Interviewer: What is the target?

Designer: The anaerobic ribonucleoside-triphosphate reductase activating protein from an unclassified Elusimicrobiota bacterium, or possibly one domain of it. Every structure and binding effect here is computed, not measured.

Interviewer: The target sequence is MKIGAALEFNLMDFPGKIAAVAFTPGCNYRCPHCHAAPLLKDAKDLGSEGFLNYLDTVKDWVNGVVICGGEPTLQPNLIPFIKKLRERKLAVKLDTNGSNPEVLAQLLAEGLVDYVAMDVKGPRFLWPATAGVEGHCDAMTESLKLVARFPVYEFRTTVAPVLRGNGEITFLTVQEMAAAARYVAQTTGTDAHKYYVQKFVPRKDGLLDARLESFPETPLQLLQDIHKEVLKHLPNTQVRG

Our 64-residue starting minibinder is EEMTPEERRLFEAAMRINRRRFRRFLSRGFFSSFNPKISSSVIRILRRAGDLIERFPELQNELR

Computed backbone of the complex, before any changes:
């Protein structure tokens, strides 16, 4: 289990918990809007034992761990690492792009993860553009079904600029977000999901694709219009960011 | 049931600590180490904020 970066504590990313955050290096996606670009390049390995030793020093006030970064399901020792967290009676949240339903199925079957947050990169037809790679549509479909079976879960989409096939770069539209919401509901057979529409916030030198650094954050009016339309398909949708 | 003004001030102080550390982490390109020196007074603030998060789980969404 490689850890490319860590936060000693975080008050926001694990609902109901104070959590340490482990960022895994490497990703099988190349999302243009990815804020974790340093983790996709030559990230160091801080060592999982060092992280576990730190947790032992703070276990009286840190009660959860968020595992995120690039894509944690790429780590071959993810499951053994999570078992060490559970031995410490720590709650576990996994953030994932959903590209590896086989790992998600094993985590579900063994009851190892309390909370899964899965990125939905957009409607199915835009996945190549929003994920920055080809393929994975069938994996995403399977992962949506699996994630909905975890004890607590959420789906979320960042309303980011999309590199269009015609050379344009424009935000995800209201109708594209509605199509994503319909896809989630249809695939899972329910509309009762927690779903978050997230603001894109550009950062200089922090995004995987530099062309997006000159874009503004997602306009408030666009977020509001998306929220209104997405609610028709996923009534438990909130705006985040 | 709602937070008292004193509890809200405490939670807001904890959130300022959280945001400052996160901004520093991002500005350093996700740089981190496992040797943080967190003062006992900061830990006391964070523990009490944890109790508030448990009592008022919606806080984490309201004050992001």
């Amino acid at each position: 289990m490689k850890i490319g970066a860590a936060l000693e504590f975080n008050l926001m990313d694990f609902p109901g918990k104070i959590a340490a955050v482990a960022f895994t290096p490497g990703c099988n996606y190349r999302c243009p809007h990815c804020h974790a670009a340093p983790l996709l390049k030559d990230a160091k390995d801080l060592g999982s034992e060092g992280f576990l030793n730190y947790l032992d020093t703070v276990k009286d006030w840190v009660n959860g761990v968020v595992i995120c970064g690039g894509e944690p399901t790429l780590q071959p020792n993810l499951i053994p690492f999570i078992k060490k967290l559970r031995e410490r009676k720590l709650a576990v949240k996994l953030d994932t792009n959903g590209s590896n339903p086989e790992v998600l199925a094993q985590l579900l079957a063994e009851g190892l993860v309390d909370y899964v947050a899965m990125d939905v990169k957009g409607p199915r037809f835009l996945w190549p553009a929003t994920a920055g790679v080809e393929g994975h549509c069938d994996a995403m479909t399977e992962s949506l079904k699996l994630v909905a079976r975890f004890p607590v879960y959420e789906f979320r989409t960042t309303v980011a600029p999309v590199l269009r096939g015609n050379g344009e770069i424009t935000f995800l539209t209201v109708q594209e977000m509605a199509a994503a919401a319909r896809y989630v509901a249809q695939t899972t057979g329910t509309d009762a999901h927690k779903y978050y529409v997230q603001k894109f916030v550009p950062r200089k030198d922090g995004l995987l694709d530099a062309r997006l650094e000159s874009f503004p954050e997602t306009p408030l009016q666009l977020l509001q219009d998306i929220h209104k339309e997405v609610l028709k398909h996923l009534p438990n949708t909130q705006v985040r960011g | 049931e709602e937070m008292t003004p004193e509890e809200r001030r405490l939670f807001e102080a904890a959130m300022r600590i959280n945001r400052r550390r996160f901004r520093r982490f991002l500005s350093r390109g996700f740089f981190s180490s496992f040797n943080p020196k967190i003062s006992s007074s900061v830990i006391r603030i964070l523990r009490r904020a944890g109790d508030l998060i448990e009592r008022f789980p919606e806080l984490q969404n309201e004050l992001r």

Where does it sit?

Designer: Mainly along the target's strand and loop from Ala5 to Ile18, with Phe23, Tyr54, Trp61 and Arg240 among the surrounding residues. Substitutions always refer to the binder, and each round is compared with the running best.

Interviewer: I'm tempted to drop Phe22 to Val, Ile53 to Thr and Gln60 to His, one per helix. Would I miss a better binder?

Designer: No, predicted binding declines. Val22 loses target Leu7, and Thr53 trades packing for a backbone hydrogen bond. His60 bonds to target Tyr196 but gives up glutamine's bonds to the backbone of target Leu11, Phe14, Gly16 and Lys17, plausibly a poor exchange.

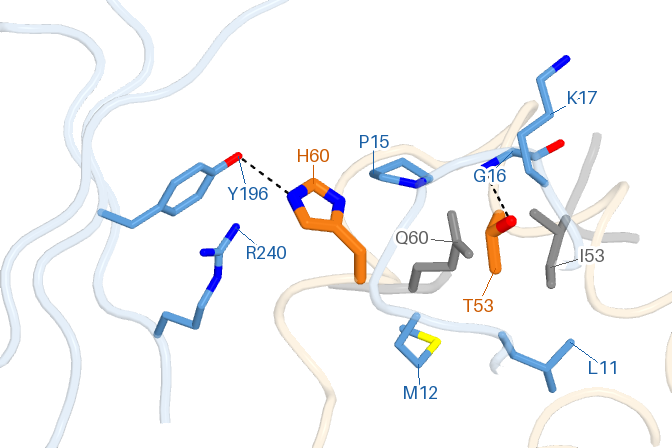
Gln60 to His and Ile53 to Thr near target Leu11, Gly16 and Tyr196, with old side chains gray, new ones orange and target residues blue. The close-ups each come from a single predicted structure, whose polar contacts are dashed; the text follows the consensus of the predictions, so the two can differ.

Interviewer: Is it neutral to change Leu26 to Phe in the first helix, with Phe30 to Leu and Phe34 to Ile in the following loop?

Designer: No, it's predicted to be very detrimental. Phe26 keeps target Arg203, but Leu30 abandons a patch including target Phe23 and Pro38, and Ile34 leaves target Gly50 and Phe51. Smaller side chains may cover these surfaces poorly.

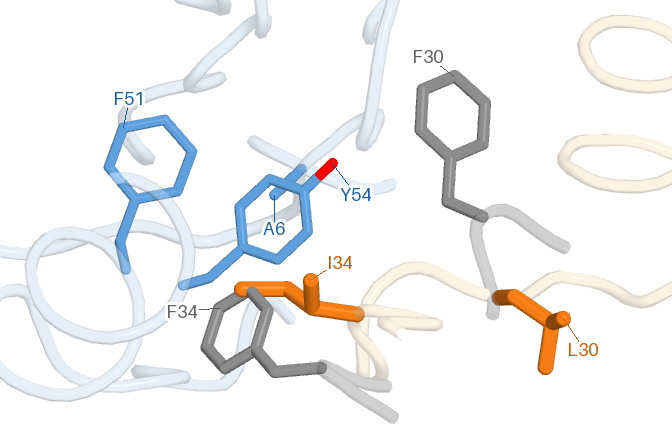
Phe30 to Leu and Phe34 to Ile near target Ala6, Phe51 and Tyr54, with the old binder laid onto the new pose.

Interviewer: Any binding benefit from Arg21 to His in the first helix and Leu63 to Tyr in the third?

Designer: Yes, a predicted benefit, and both carry forward. His21 replaces a salt bridge to target Glu8 with a hydrogen bond and packs across target Leu7, Glu8 and Phe9. Tyr63 rests on target Met12, which leucine only grazed. Either ring could be helping.

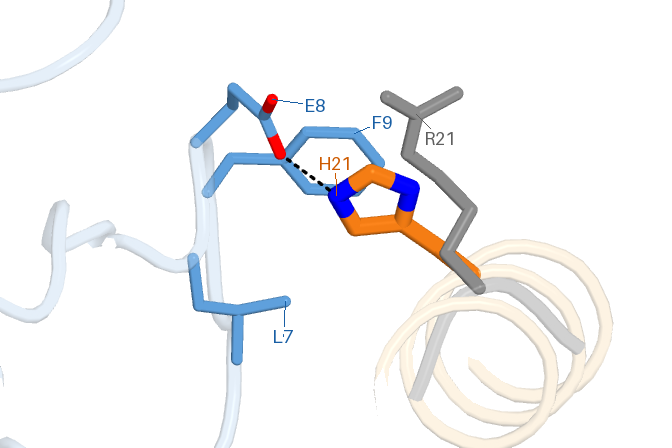
Arg21 to His beside target Leu7, Glu8 and Phe9.

Interviewer: True or false: Ala49 to Val in the second helix, with Tyr63 to Phe, strengthens binding.

Designer: False; predicted binding is essentially unchanged, so the running best stays. Position 49 hardly reaches the target either way, and Phe63 still packs against target Met12, suggesting the hydroxyl is dispensable.

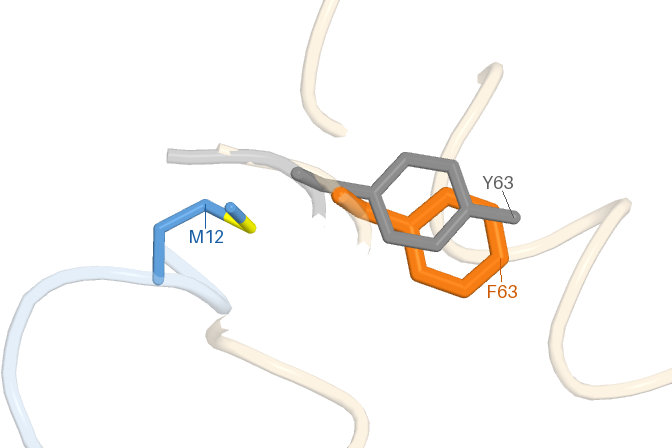
Tyr63 to Phe beside target Met12.

Interviewer: Do Leu46 to Asp in the second helix and Arg64 to Phe at the tail leave binding intact?

Designer: No, predicted binding is badly impaired. Leu46 nestles among target Phe9, Leu11 and Trp61, whereas aspartate makes no lasting contact, probably because charge suits that greasy patch poorly. Phe64 also loses a salt bridge to target Asp13 and hydrogen bonds to the target backbone.

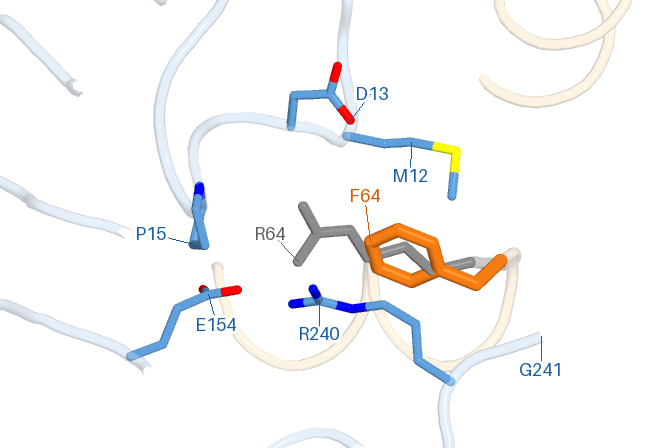
Arg64 to Phe near target Met12, Asp13 and Arg240.

Interviewer: How would binding shift with Ser27 to Ala in the first helix and Asn61 to Glu in the third?

Designer: It's predicted to strengthen, and both join the running best. Asn61 only brushed the target, while Glu61 forms a salt bridge with target Arg240. That seems the likelier cause, since position 27 makes no stable contact, though neither is tested alone.

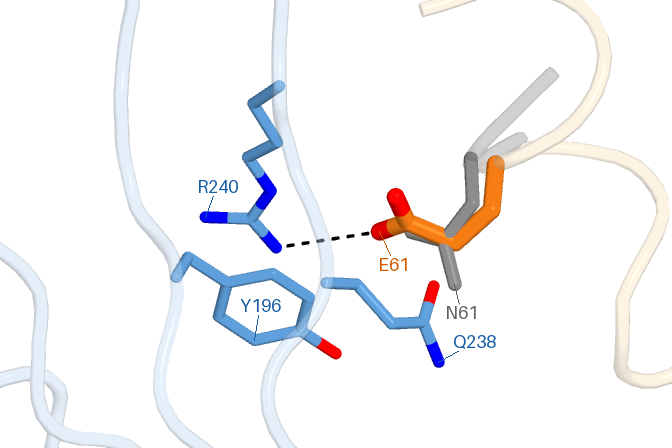
Asn61 to Glu near target Tyr196, Gln238 and Arg240.

Interviewer: I'm tempted to drop Phe25 to Trp and Leu26 to Arg in the first helix, with Ile38 to Leu in the long loop. Would I miss a better binder?

Designer: Yes, predicted binding improves, so keep all three. Trp25 retains packing against target Ala6, Leu7 and Phe23 and adds a hydrogen bond to that alanine's backbone, which phenylalanine cannot donate. Leu38 keeps target Phe9 and Trp61. Arg26 sits near the like-charged target Arg203, but binder Arg28 gains a salt bridge to target Glu8.

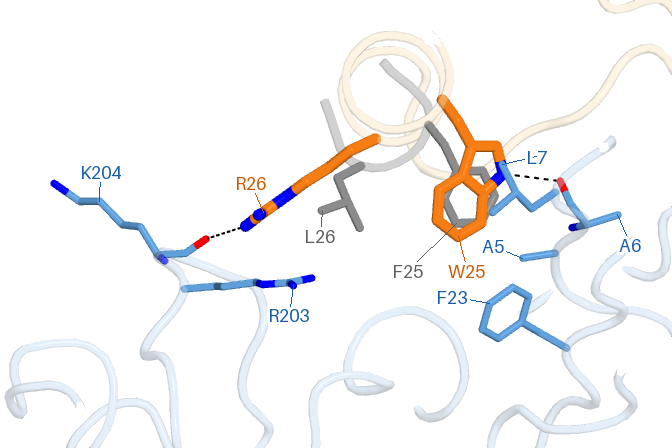
Phe25 to Trp and Leu26 to Arg near target Ala6, Leu7, Phe23 and Arg203.

Interviewer: Are Trp25 to Tyr, Ile43 to Met in the second helix and Gln60 to Leu neutral together?

Designer: No, the predicted loss is large. Met43 still meets target Trp61, but Tyr25 keeps only target Leu7, and Leu60 packs without glutamine's hydrogen bonds. Leaving the target backbone without those partners could explain it.

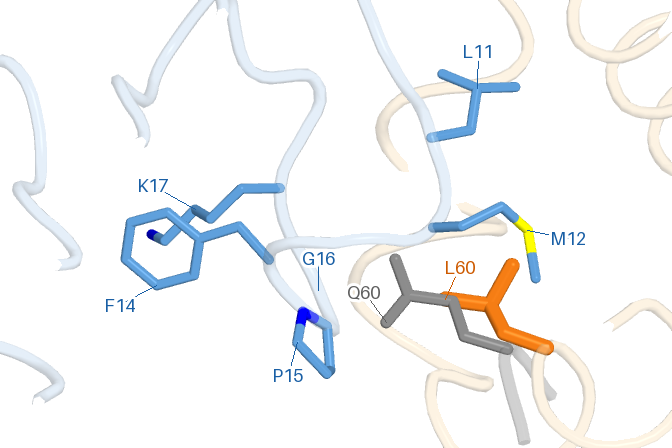
Gln60 to Leu beside the target loop from Leu11 to Lys17.

Interviewer: Any benefit from Pro36 to Gln and Leu38 to Trp in the long loop, plus Ile53 to Asp?

Designer: None; they're a major predicted liability. The variant has no reliable pose, so its contacts can't tell us why. Previously, Pro36 lay against target Glu8 and Tyr54, Leu38 against target Phe9 and Trp61, and Ile53 against target Leu11. Added bulk or charge might disrupt that packing.

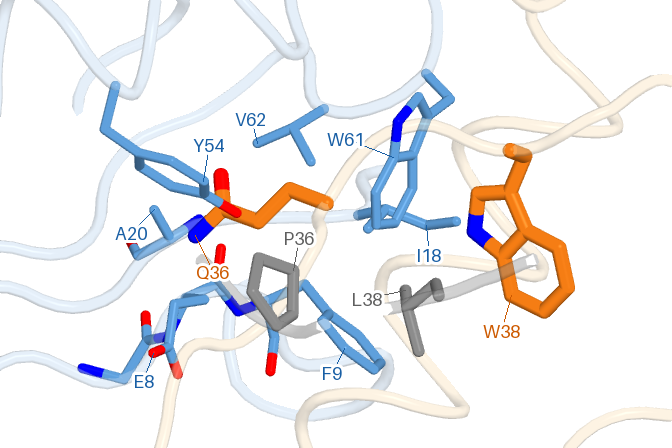
Leu38 to Trp and Pro36 to Gln near target Phe9, Tyr54 and Trp61, with the variant laid onto the earlier pose.

Interviewer: True or false: Phe22 to Leu with Phe30 to Met strengthens binding.

Designer: False; computed binding is about the same, and neither is kept. Leu22 packs against target Leu7, and Met30 swaps target Pro38 for Ala5. Phe30's contacts had already dwindled, perhaps making it easier to replace.

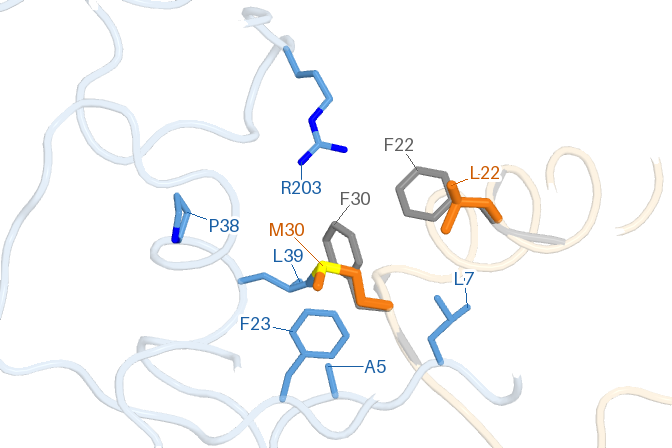
Phe30 to Met and Phe22 to Leu near target Ala5, Leu7 and Pro38.

Interviewer: Do Arg47 to Ala in the second helix and Arg64 to Asn leave binding intact?

Designer: Yes, essentially untouched in the prediction, so the running best stands. Ala47 nearly loses target Trp61, and Asn64 only skims target Met12 and Arg240. Neither arginine appears essential here, although relieving repulsion from target Arg240 could offset some loss.

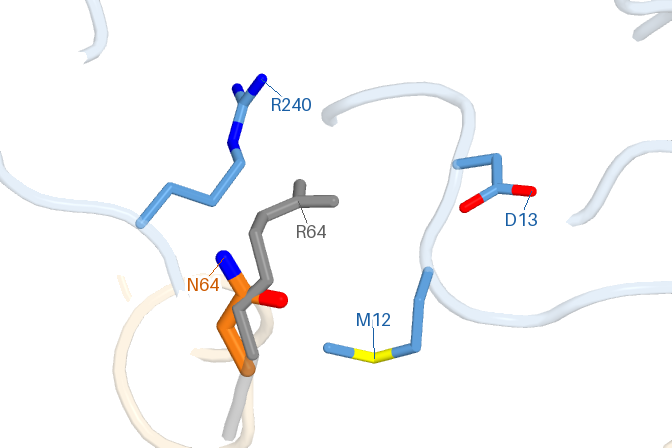
Arg64 to Asn near target Met12, Asp13 and Arg240.

Interviewer: How would binding shift with His21 to Lys, plus Ser32 to Val and Asn35 to Tyr in the long loop?

Designer: It's expected to weaken sharply. Lys21 and Val32 both lose hydrogen bonds to target Glu8, and binder Arg28 loses its salt bridge there. Tyr35 scarcely reaches the target. Stripping that carboxylate of its partners is a plausible cause.

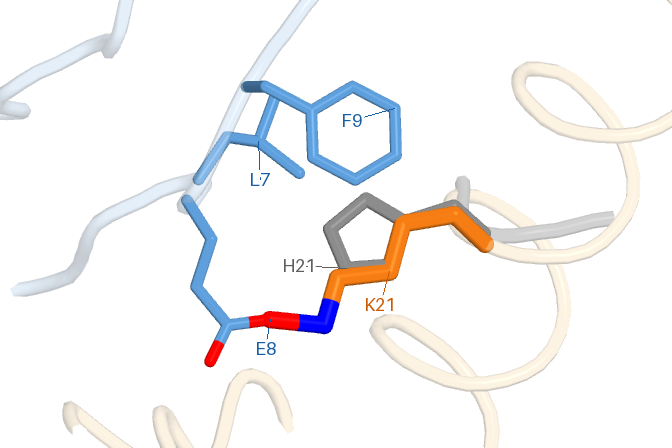
His21 to Lys beside target Leu7, Glu8 and Phe9.

Interviewer: I'm tempted to drop Arg28 to Glu in the first helix, Leu38 to Pro, and Glu58 to Leu in the third helix. Would I miss a better binder?

Designer: No, predicted binding declines. Reversing the charge at 28 removes the bridge to target Glu8, while Pro38 loses target Phe9 and may reshape the binder's loop. Position 58 stays off the interface.

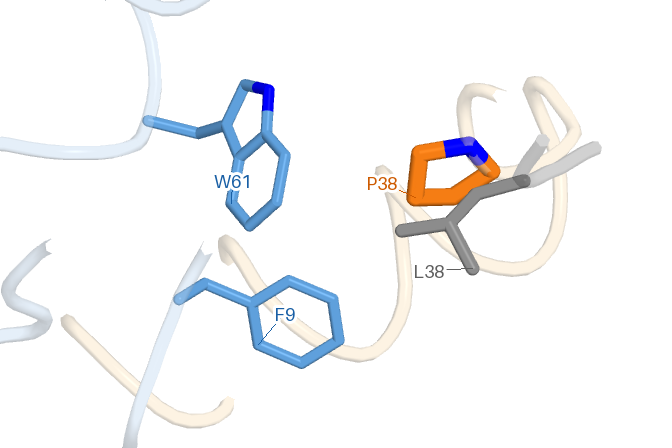
Leu38 to Pro beside target Phe9 and Trp61.

Interviewer: Are His21 to Phe, Glu61 to Arg and Tyr63 to Phe neutral together?

Designer: No, they're predicted to be detrimental. Phe21 packs but cannot hydrogen-bond to target Glu8, and Arg61 forfeits the bridge to target Arg240. Those polar losses are the likely reasons, as position 63 only grazes target Met12 either way.

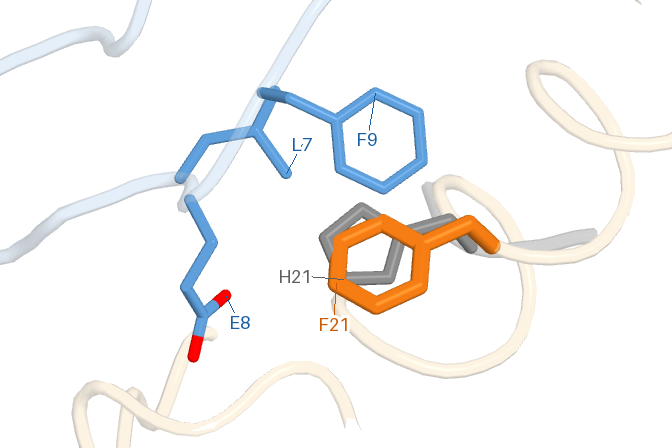
His21 to Phe beside target Leu7, Glu8 and Phe9.

Interviewer: Any benefit from Trp25 to Met and Ile53 to Trp?

Designer: None; predicted binding falls steeply. Met25 loses target Phe23 and the bond to target Ala6. Trp53 gains a bond to the backbone of target Leu11 but leaves target Lys17, and may be too bulky there.

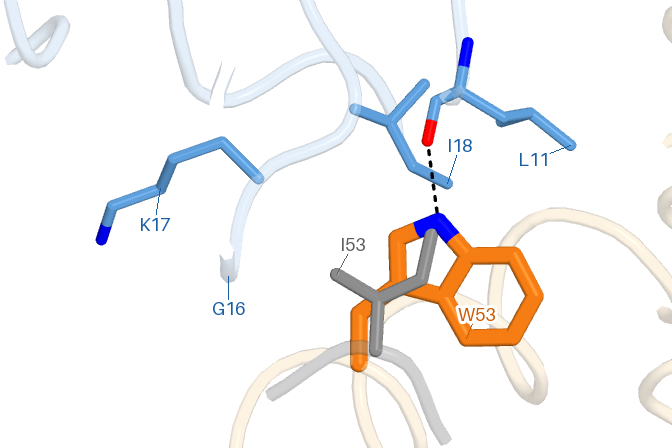
Ile53 to Trp near target Leu11, Gly16 and Lys17.

Interviewer: True or false: Ile17 to Leu and Arg26 to Gln, both in the first helix, strengthen binding.

Designer: False; modelled binding gets weaker. Gln26 removes the like-charge pairing with target Arg203, but Leu17 loses isoleucine's contact with target Phe9. Side-chain shape may matter more here than that repulsion.

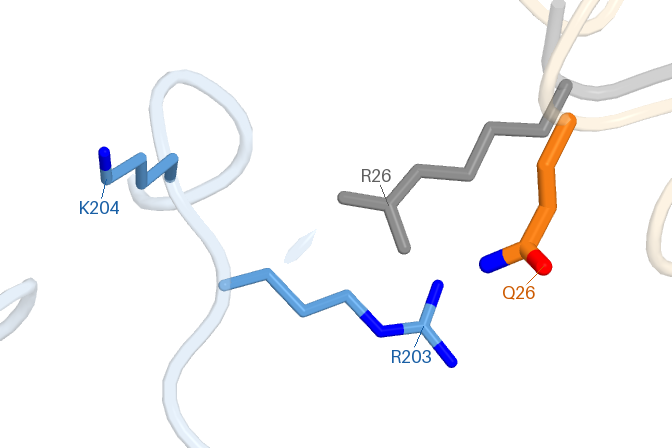
Arg26 to Gln near target Arg203 and Lys204.

Interviewer: Do Asn18 to Ile in the first helix, Phe34 to Trp and Leu46 to Val leave binding intact?

Designer: No, predicted binding suffers greatly. Trp34 touches more of the target, but Ile18 cannot keep asparagine's bond to the backbone of target Leu11, and the shorter Val46 loses that residue too. Extra contact elsewhere apparently doesn't compensate.

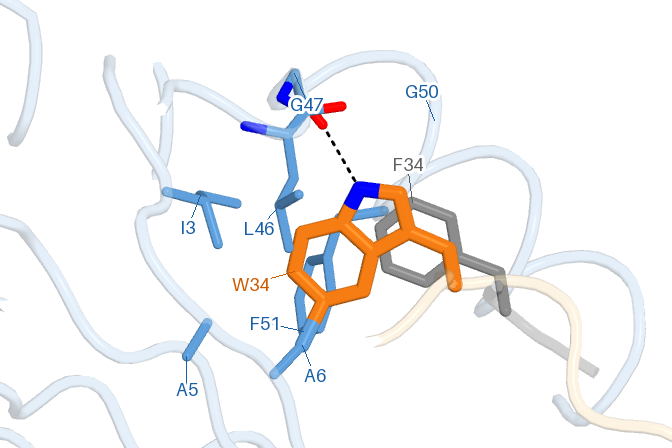
Phe34 to Trp near target Ala6, Leu46, Gly50 and Phe51.

Interviewer: How would binding shift with Met15 to Asp in the first helix and Phe30 to Glu?

Designer: It's predicted to stay about level, so neither is kept. Asp15 largely withdraws from target Leu11 and Met12, while Glu30 trades target Pro38 for a salt bridge with target Arg203. The effects may cancel, or both be small.

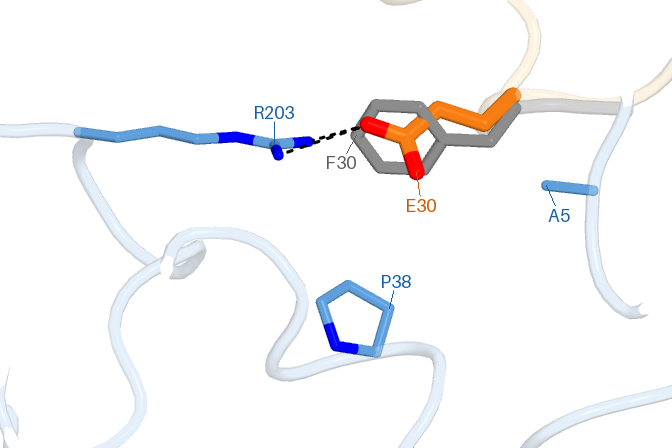
Phe30 to Glu near target Ala5, Pro38 and Arg203.

Interviewer: Which design comes out best overall?

Designer: The one from round seven, carrying His21, Trp25, Arg26, Ala27, Leu38, Glu61 and Tyr63. It has a confidently modelled interface and is predicted to bind far better than the start.

Its sequence is EEMTPEERRLFEAAMRINRRHFRRWRARGFFSSFNPKLSSSVIRILRRAGDLIERFPELQEEYR

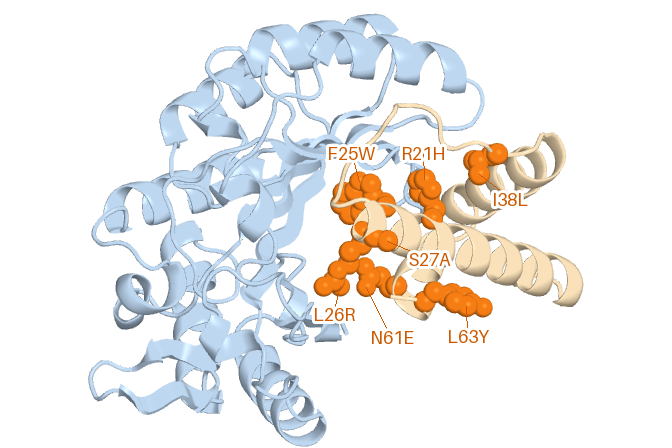
The whole final complex, with the target pale blue, the binder pale orange and side chains that differ from the start as orange spheres.

Interviewer: So what does this target want from a binder?

Designer: With the caution that substitutions came in groups, the predictions favor side chains that hydrogen-bond to the target's backbone: binder Asn18, Trp25 and Gln60. They favor surrounding target Glu8 with binder His21, Arg28 and Ser32, and placing an acid at 61 opposite target Arg240.

They also favor well-fitted hydrophobes: binder Ile17, Leu38, Leu46 and Ile53 across target Phe9, Leu11 and Trp61, and binder Phe34 against target Phe51. Binder positions 15, 30, 47, 49 and 64 look more forgiving in some combinations. Avoid acids in the hydrophobic patch, resizing its side chains, and trading hydrogen bonds for packing alone.